# Mutations in a minibinder against a YdhG-like domain-containing protein

The target is a YdhG-like domain-containing protein.

Target sequence: MQRIEAKNIDEYLAAFNEPVKTHLIRLRETIRKAAPKAEEKMSYAIPTFFLGGKNLVHFAAFAKHIGFYPTPSAIAAFAKDLKAYPTSKGAVQFPLDKPLPLTLISKMVKYRVKENTALAARKKKKQS

Starting binder sequence: QNKKLSKKERKIVDSLFFKIYEIIFNYYENGSMSEEEEKKLFYYIRELEKILPPDEVAFFPWML

Predicted structure:
């Protein structure tokens, strides 16, 4: 698979054809709605959401799945709900031949928002 | 906060990212990773650790 040199998520998405592009658009919008204060960026050369001074979640498209990277804490917290999907310590794979589980993704993103917000508050209190 | 990288460091880091993704993509396609690919993966991660904070480099093992 060729290297995707994208400066932002719009450019990343533009590199894909249907049906992958629609999956990526829906994933991006689900994350935006779940994390309205998060900023979009590219980290690790892949789409990234950034909140509270830290990376929040990432995603990337592969040949047959979308990789979603909500960090190890979210994978562990949602392990029961993720049983149907291949997972690793900090990743879950969503097959491209099935609809994305957008409600579950939203819950995982909201979980991560809560974590990043709490961590930012702790750092601020510790510095004061 | 993410450390600001020089243009030279950014080029090195981006090159390492894509080399790592090539190994991960092959792993996803093949269902396994050869001993040689595993050694290359660890080497690239160690090279990233020379430039990036450890918590940022930890991302790549999470994918596996």
């Amino acid at each position: 698979m060729q290297r995707i040199e994208a400066k932002n998520i719009d450019e990343y998405l533009a590199a894909f054809n249907e049906p992958v592009k629609t999956h990526l658009i829906r994933l991006r919008e689900t994350i935006r709605k779940a994390a309205p204060k998060a900023e979009e960026k590219m980290s690790y050369a892949i789409p990234t959401f950034f909140l509270g001074g830290k990376n929040l979640v990432h995603f990337a498209a592969f040949a047959k799945h979308i990789g979603f990277y909500p960090t190890p804490s979210a994978i562990a917290a949602f392990a029961k709900d993720l049983k149907a999907y291949p997972t690793s310590k900090g990743a879950v794979q969503f097959p491209l031949d099935k609809p994305l589980p957008l409600t579950l993704i939203s819950k995982m993103v909201k979980y991560r928002v809560k974590e990043n917000t709490a961590l930012a508050a702790r750092k601020k209190k510790k510095q004061s | 906060q993410n450390k600001k990288l020089s243009k030279k460091e950014r080029k090195i880091v981006d090159s390492l990212f894509f080399k790592i993704y090539e190994i991960i993509f092959n792993y996803y396609e093949n269902g396994s990773m050869s001993e040689e690919e595993e050694k290359k993966l660890f080497y690239y991660i160690r090279e990233l650790e020379k430039i990036l904070p450890p918590d940022e480099v930890a991302f790549f093992p999470w994918m596996l």

All structures and binding outcomes here are computed predictions, not measurements.

## Lys29, Phe62 and Tyr63

With lysine in place of the binder's Glu29, phenylalanine in place of Trp62 and tyrosine in place of Met63, predicted affinity falls sharply. In the starting design, which is the initial baseline, Trp62 rests against target Thr71, Pro72, Lys89 and Gly90, and Met63 against target Tyr69. Glu29 only grazes the target. The variant has no reliable placement, and no single mutation can be blamed.

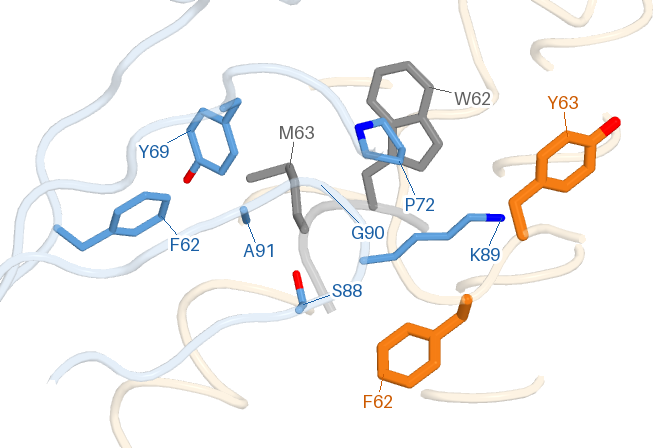
Phenylalanine in place of Trp62 and tyrosine in place of Met63, overlaid on the earlier pose near target Tyr69 and Pro72, with old side chains gray, new ones orange and target residues blue. Here and below, any dashes link polar atoms that lie close in one sampled model; the text follows the consensus of the predictions, so the two can differ.

## Asn17 and Phe64

Carrying asparagine in place of Phe17 and phenylalanine in place of Leu64, the modelled complex appears less stable than the baseline. Phe17, in the binder's first helix, lies against target Tyr44, while Leu64 just brushes target Ser88. A polar amide may cover the tyrosine ring poorly, but the new pose is uncertain and the two effects cannot be separated.

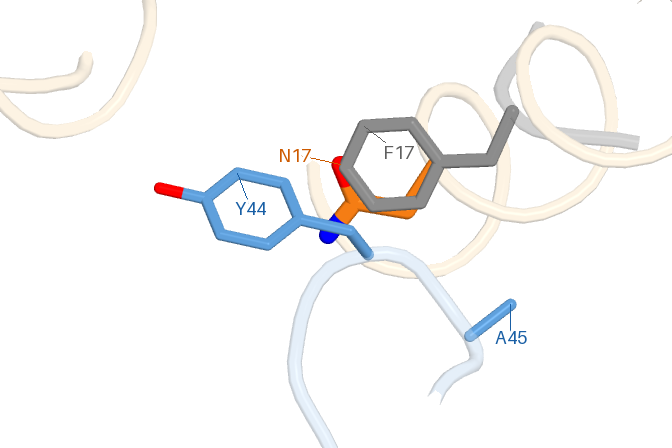
Asparagine in place of Phe17, beside target Tyr44 and Ala45.

## Met28 and Phe62

Owing to methionine in place of Tyr28 and phenylalanine in place of Trp62, the predicted complex weakens. Tyr28 normally meets target Phe62 and His65, and Trp62 reaches target Pro72. Both mutations reduce the binder's aromatic surface, a plausible cost, although no dependable pose shows which matters.

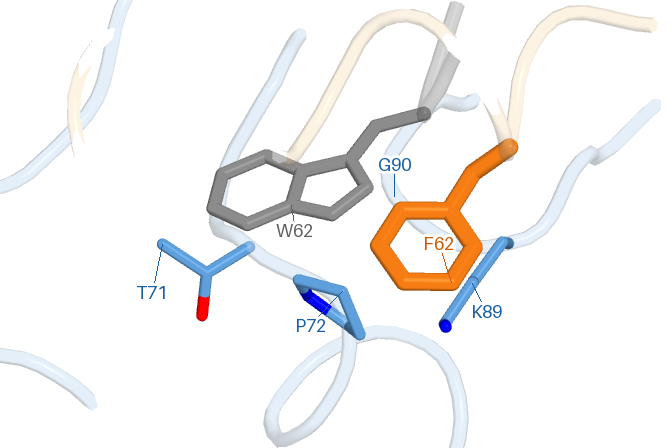
Phenylalanine in place of Trp62, overlaid on the earlier pose near target Thr71, Pro72, Lys89 and Gly90.

## Asp56

Aspartate in place of Glu56, in the binder's third helix, is likely a wash for binding. The hydrogen bond to target Tyr44 comes from this residue's backbone and survives the shorter side chain. Added packing, of Asp56 with target Tyr44 and of binder Phe17 with target Ala45, brings no clear gain, and Glu56 stays.

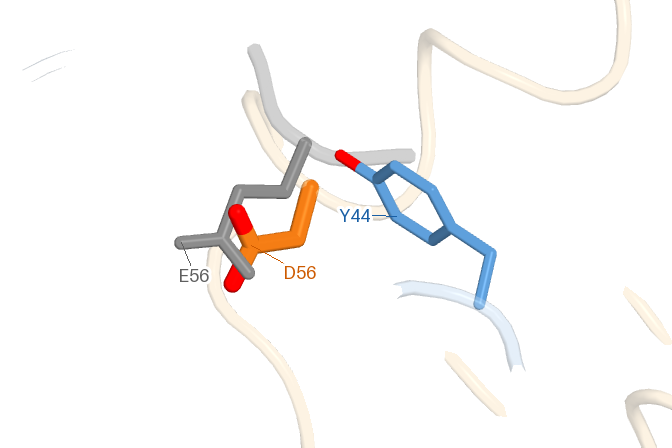
Aspartate in place of Glu56, beside target Tyr44.

## Phe63

Set against the baseline, the design with phenylalanine in place of Met63 shows inferior predicted binding. The flexible methionine lies against Tyr69 on a target strand. A rigid ring may be harder to accommodate in this version of the binder, but the pose is too uncertain to tell.

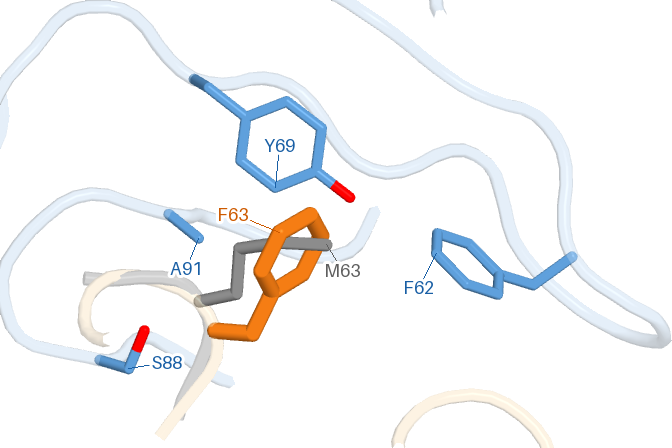
Phenylalanine in place of Met63, near target Phe62, Tyr69, Ser88 and Ala91.

## His63

With histidine in place of Met63, modelled binding worsens. Histidine is more polar than methionine and may be a poorer partner for the ring of target Tyr69. No trustworthy pose is available to check this, and the starting design remains the baseline.

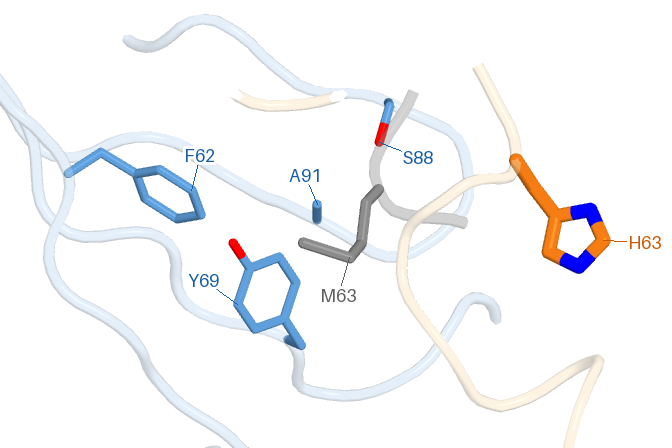
Histidine in place of Met63, overlaid on the earlier pose near target Phe62 and Tyr69.

## Gln22, Asp61 and Phe63

As a result of glutamine in place of Glu22, aspartate in place of Pro61 and phenylalanine in place of Met63, predicted affinity increases. Positions 22 and 61, previously without steady contacts, now graze target Met1 and Lys89 respectively, and Phe63 keeps the contact with target Tyr69. Binder Trp62 gains contact with that tyrosine as Phe59 loses it, while binder Tyr21 trades packing with target Tyr44 for Met1.

Because Phe63 alone is unfavorable, the gain appears to depend on one or both companion mutations. Asp61 might complement the lysine's charge or, by replacing proline, let the helix adjust. All three mutations enter the baseline.

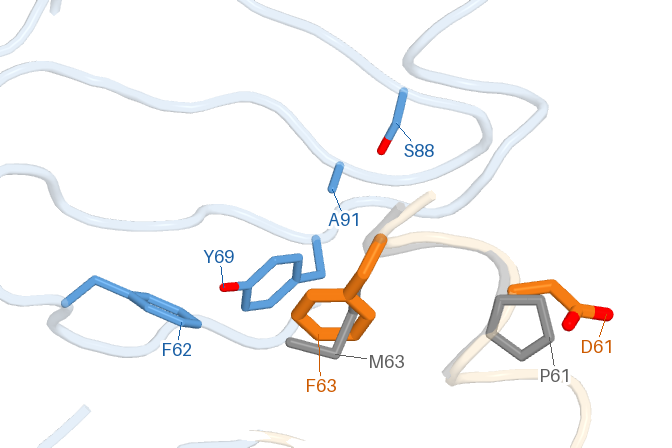
Phenylalanine in place of Met63 and aspartate in place of Pro61, near target Phe62, Tyr69 and Ser88.

## Gln18, Tyr59 and Tyr64

Carrying glutamine in place of Phe18, tyrosine in place of Phe59 and tyrosine in place of Leu64, the predicted complex appears far less stable than the baseline. Phe18 covers target Arg3, Ile4 and Ala45, Phe59 sits against target Tyr44, Ile46 and His58, and Leu64 is peripheral. Adding polar groups at the two packed positions may be costly, though the variant cannot be placed with confidence.

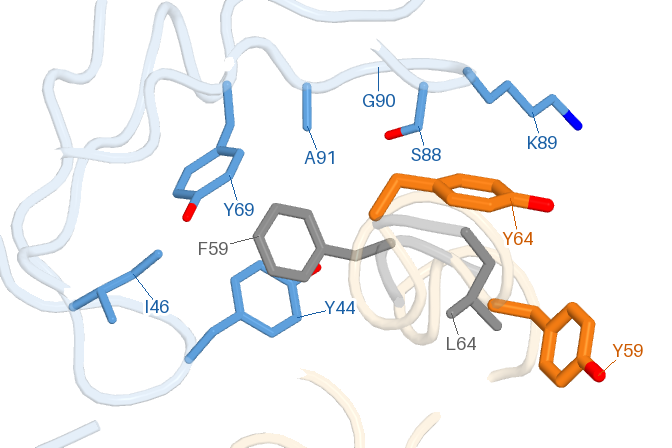
Tyrosines in place of Phe59 and Leu64, overlaid on the earlier pose near target Tyr44, Ile46, Tyr69 and Ser88.

## Trp15, Leu18 and Trp60

Owing to tryptophan in place of Ser15, leucine in place of Phe18 and tryptophan in place of Phe60, the modelled complex weakens greatly. Trp15 finds no steady partner, and Trp60 simply retains the contact with target Tyr44. Leu18 keeps target Arg3 and gains Glu5 but loses Ile4 and Ala45. Binder Tyr21 shifts toward target Tyr12 and Ala60, and both it and Glu56 lose their hydrogen bonds to target Tyr44, suggesting a less favorable seating.

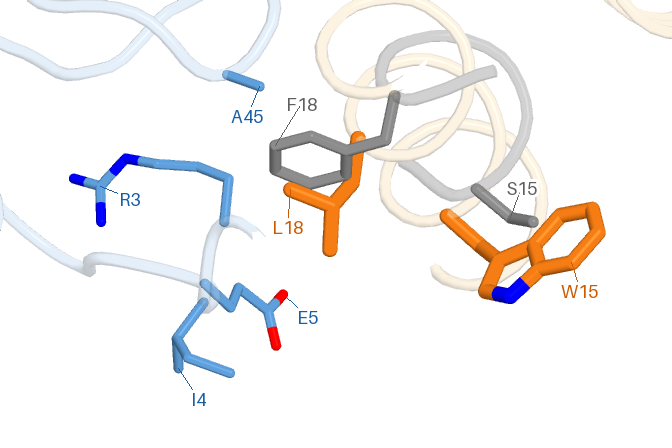
Leucine in place of Phe18 and tryptophan in place of Ser15, near target Arg3, Ile4, Glu5 and Ala45.

## Ile17 and Leu28

Isoleucine in place of Phe17, together with leucine in place of Tyr28, is likely a major setback for binding. The original rings contact target Tyr44 and Ala45 from position 17, and target Phe62, His65 and Gln93 from position 28. Leucine lacks tyrosine's reach and hydroxyl, but with two mutations and no reliable pose the cause stays open.

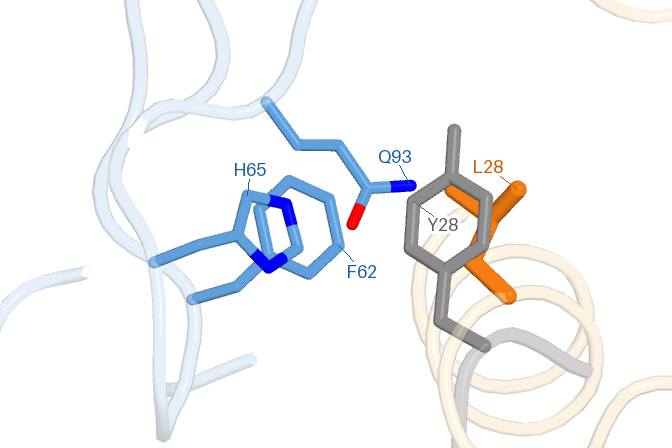
Leucine in place of Tyr28, overlaid on the earlier pose near target Phe62, His65 and Gln93.

## Ile59

Set against the baseline, the design with isoleucine in place of Phe59 shows greatly inferior predicted binding. This single mutation removes the ring lying against target Tyr44, Ile46 and His58, and the pose becomes uncertain. Isoleucine is also hydrophobic, so the site probably requires phenylalanine's size and flat shape as well.

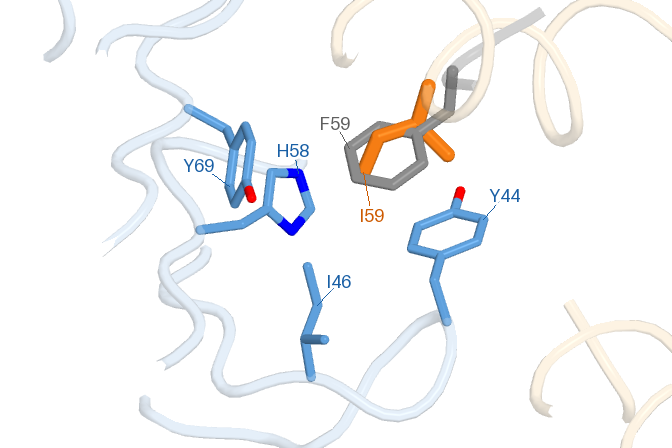
Isoleucine in place of Phe59, among target Tyr44, Ile46, His58 and Tyr69.

## Gly58

With glycine in place of Ala58, modelled binding improves. Neither residue contacts the target steadily, so local contacts do not explain the gain. Elsewhere, binder Gln22 hydrogen-bonds to the backbone of target Met1 and binder Phe63 reaches target Phe62, while Trp62 loses a backbone hydrogen bond to target Gly90. Glycine may allow the third helix to settle differently. It joins the baseline.

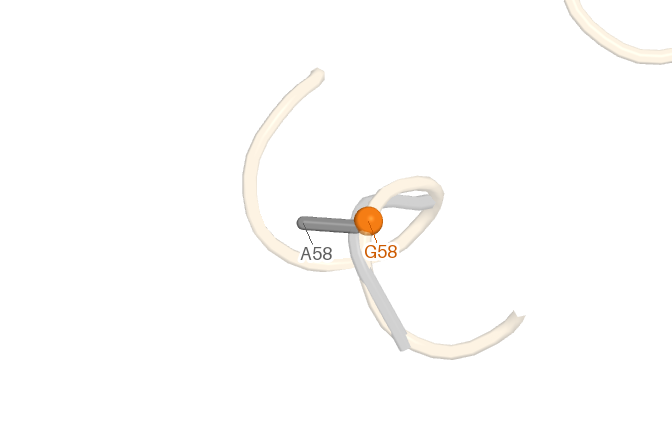
Glycine in place of Ala58, with no target residue close enough to be drawn.

## Leu18, Ala21 and Leu59

As a result of leucine in place of Phe18, alanine in place of Tyr21 and leucine in place of Phe59, predicted affinity drops steeply. Phe18 covers the target's N-terminal segment, and both Tyr21 and Phe59 lie against target Tyr44 and Ile46. The variant has no dependable pose. The loss is consistent with a need for Phe59, although any of the removed rings could contribute.

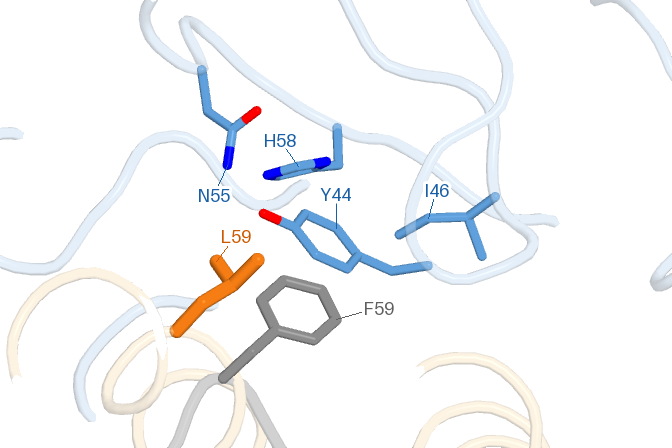
Leucine in place of Phe59, near target Tyr44, Ile46, Asn55 and His58.

## Tyr25 and Tyr62

Carrying tyrosine in place of both Phe25 and Trp62, the modelled complex appears more stable than the baseline. Tyr25 keeps target Met1, Phe62 and Ala63 and adds Ala61. Tyr62 retains target Tyr69 and Gly90 but gives up Thr71, Pro72 and the backbone hydrogen bond to Ser88, so the larger ring is evidently not essential.

Binder Tyr21 now hydrogen-bonds to target Tyr12 instead of the Tyr44 backbone, Phe18 reaches target Gln2, and Gln22 loses its bond to target Met1. Neither mutation can be credited alone, and both are carried forward.

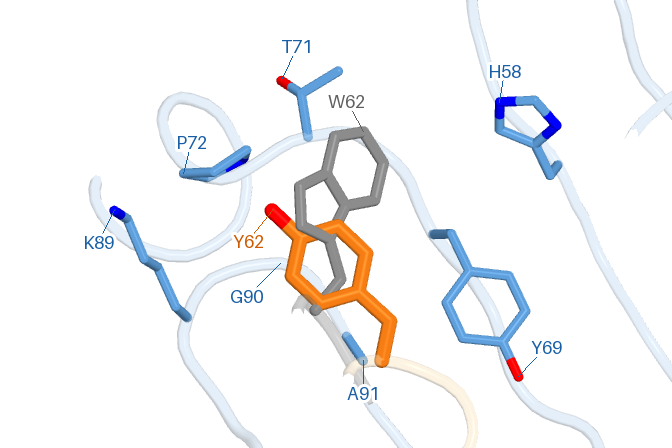
Tyrosine in place of Trp62, near target Tyr69, Pro72, Lys89 and Gly90.

## Val17, Met59 and Ser63

Owing to valine in place of Phe17, methionine in place of Phe59 and serine in place of Phe63, the predicted complex weakens severely. In the baseline, Phe17 covers target Tyr44 and Ala45, while Phe59 and Phe63 share target Ile46 and Tyr69. Smaller side chains probably leave this nonpolar surface poorly covered, though the new arrangement is unresolved.

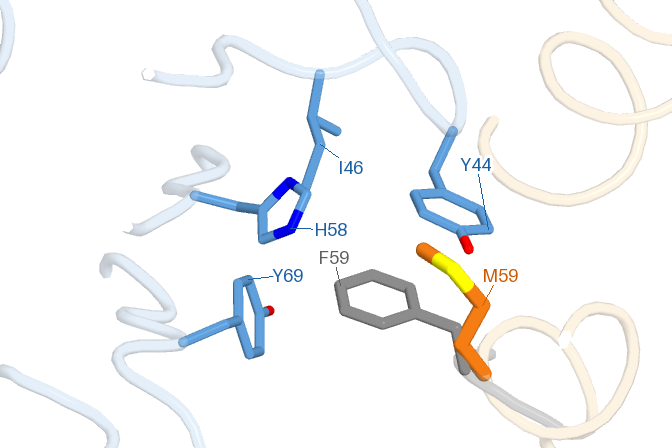
Methionine in place of Phe59, overlaid on the earlier pose near target Tyr44, Ile46, His58 and Tyr69.

## Met59 and Val63

Methionine in place of Phe59, with valine in place of Phe63, is likely a large setback for binding. Phe17 is intact here, so changing the third helix's two rings is enough to lose a reliable pose. Both replacements are nonpolar, which again suggests that shape matters around target Ile46 and Tyr69.

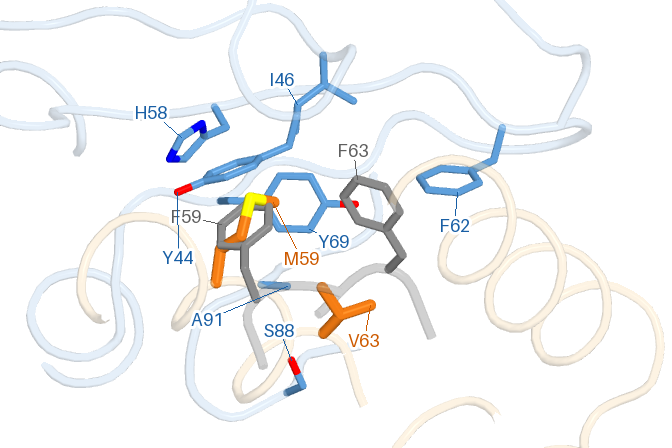
Methionine in place of Phe59 and valine in place of Phe63, near target Tyr44, Ile46, Phe62 and Tyr69.

## Ala17 and Phe21

Set against the baseline, the design with alanine in place of Phe17 and phenylalanine in place of Tyr21 shows superior predicted binding. Ala17 still touches target Tyr44 but loses Ala45. Phe21 gives up tyrosine's hydrogen bonds to target Tyr12 and the Ala61 backbone, and its packing narrows to target Ile46 and Phe62.

Around target Tyr44, binder Val13 gains packing, Asp14 hydrogen-bonds to the backbone and Glu56 forms another hydrogen bond. Reduced bulk may let the first helix seat more closely, although neither mutation is tested alone. Both enter the baseline.

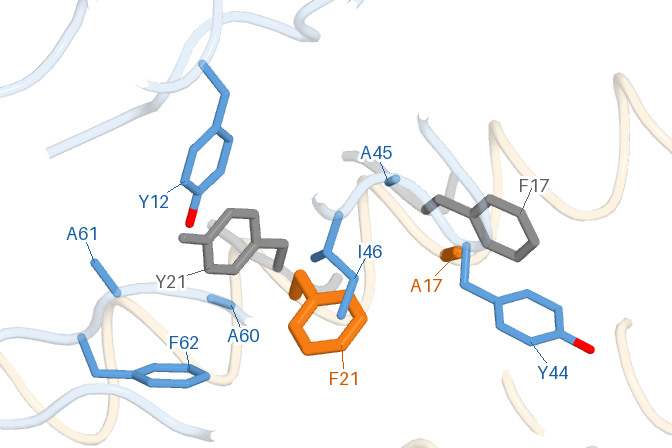
Phenylalanine in place of Tyr21 and alanine in place of Phe17, near target Tyr12, Tyr44, Ile46 and Phe62.

## Gln10 and Asp56

With glutamine in place of Arg10 and aspartate in place of Glu56, modelled binding holds. Gln10 removes a positive charge near target Lys41, while Asp56 loses the hydrogen bond to target Tyr44 and only brushes it. These effects may cancel, or both may be minor. The baseline is unchanged.

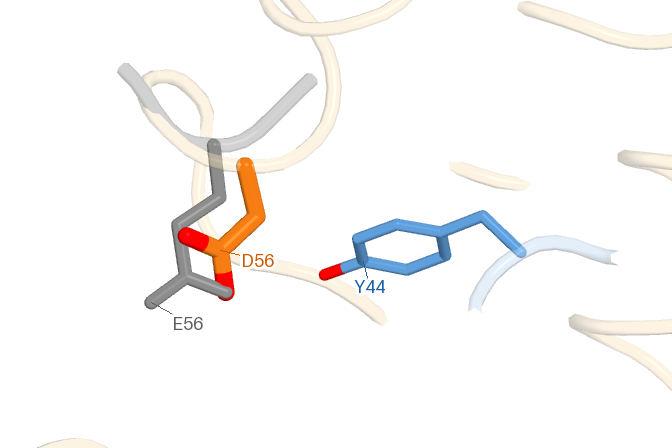
Aspartate in place of Glu56, next to target Tyr44.

## Tyr1, Leu28 and Ser59

As a result of tyrosine in place of Gln1, leucine in place of Tyr28 and serine in place of Phe59, predicted affinity decreases greatly. Gln1 has no steady target contact. Leucine cannot reproduce the hydrogen bond from Tyr28 to target Gln93, and serine is too small to span target Tyr44, Ile46, His58 and Tyr69. Either loss could matter, but the pose is unreliable.

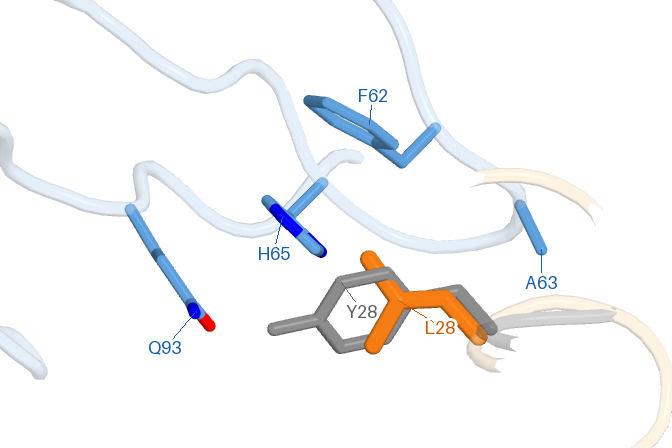
Leucine in place of Tyr28, overlaid on the earlier pose near target Phe62, His65 and Gln93.

## The resulting design and the target's preferences

The best design carries Ala17, Phe21, Gln22, Tyr25, Gly58, Asp61, Tyr62 and Phe63. Its interface is modelled with confidence, and its predicted binding is far better than that of the starting design.

Final binder sequence: QNKKLSKKERKIVDSLAFKIFQIIYNYYENGSMSEEEEKKLFYYIRELEKILPPDEVGFFDYFL

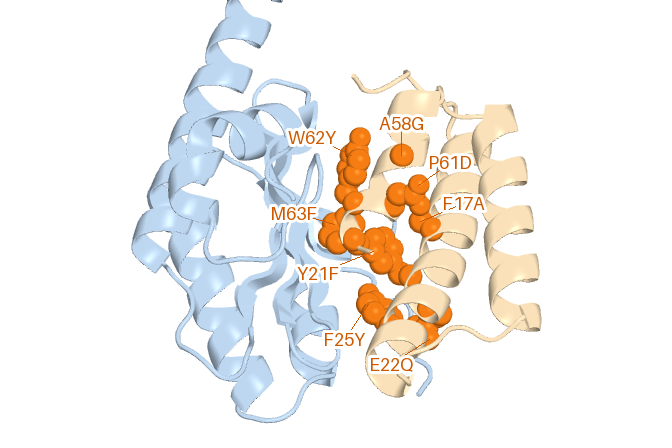
The final complex, with the target pale blue, the binder pale orange and side chains that differ from the start as orange spheres.

The predictions favor aromatic coverage of target Tyr44, Ile46, Phe62 and Tyr69. Binder Phe59 has the clearest support, since isoleucine alone is very costly and every design replacing it fares much worse. Phe21 and Phe63 share target Ile46 and Phe62, though Phe63 is favored only in combination with other mutations. Binder Tyr25 and Tyr28 also cover target Phe62, Tyr62 lies between target Tyr69 and the Ser88–Gly90 loop, and Phe18 covers the target's N-terminal segment.

Around target Tyr44, the predictions favor a small Ala17 paired with Phe21, packing from Val13 and Phe60, and hydrogen bonds from Asp14 and Glu56, with aspartate tolerated at 56. Glycine is preferred to alanine at 58, outside the contact surface. The changes to avoid are replacement of Phe59 and, on the weaker evidence of combined mutations, loss of the rings at binder positions 18, 21, 28 and 63.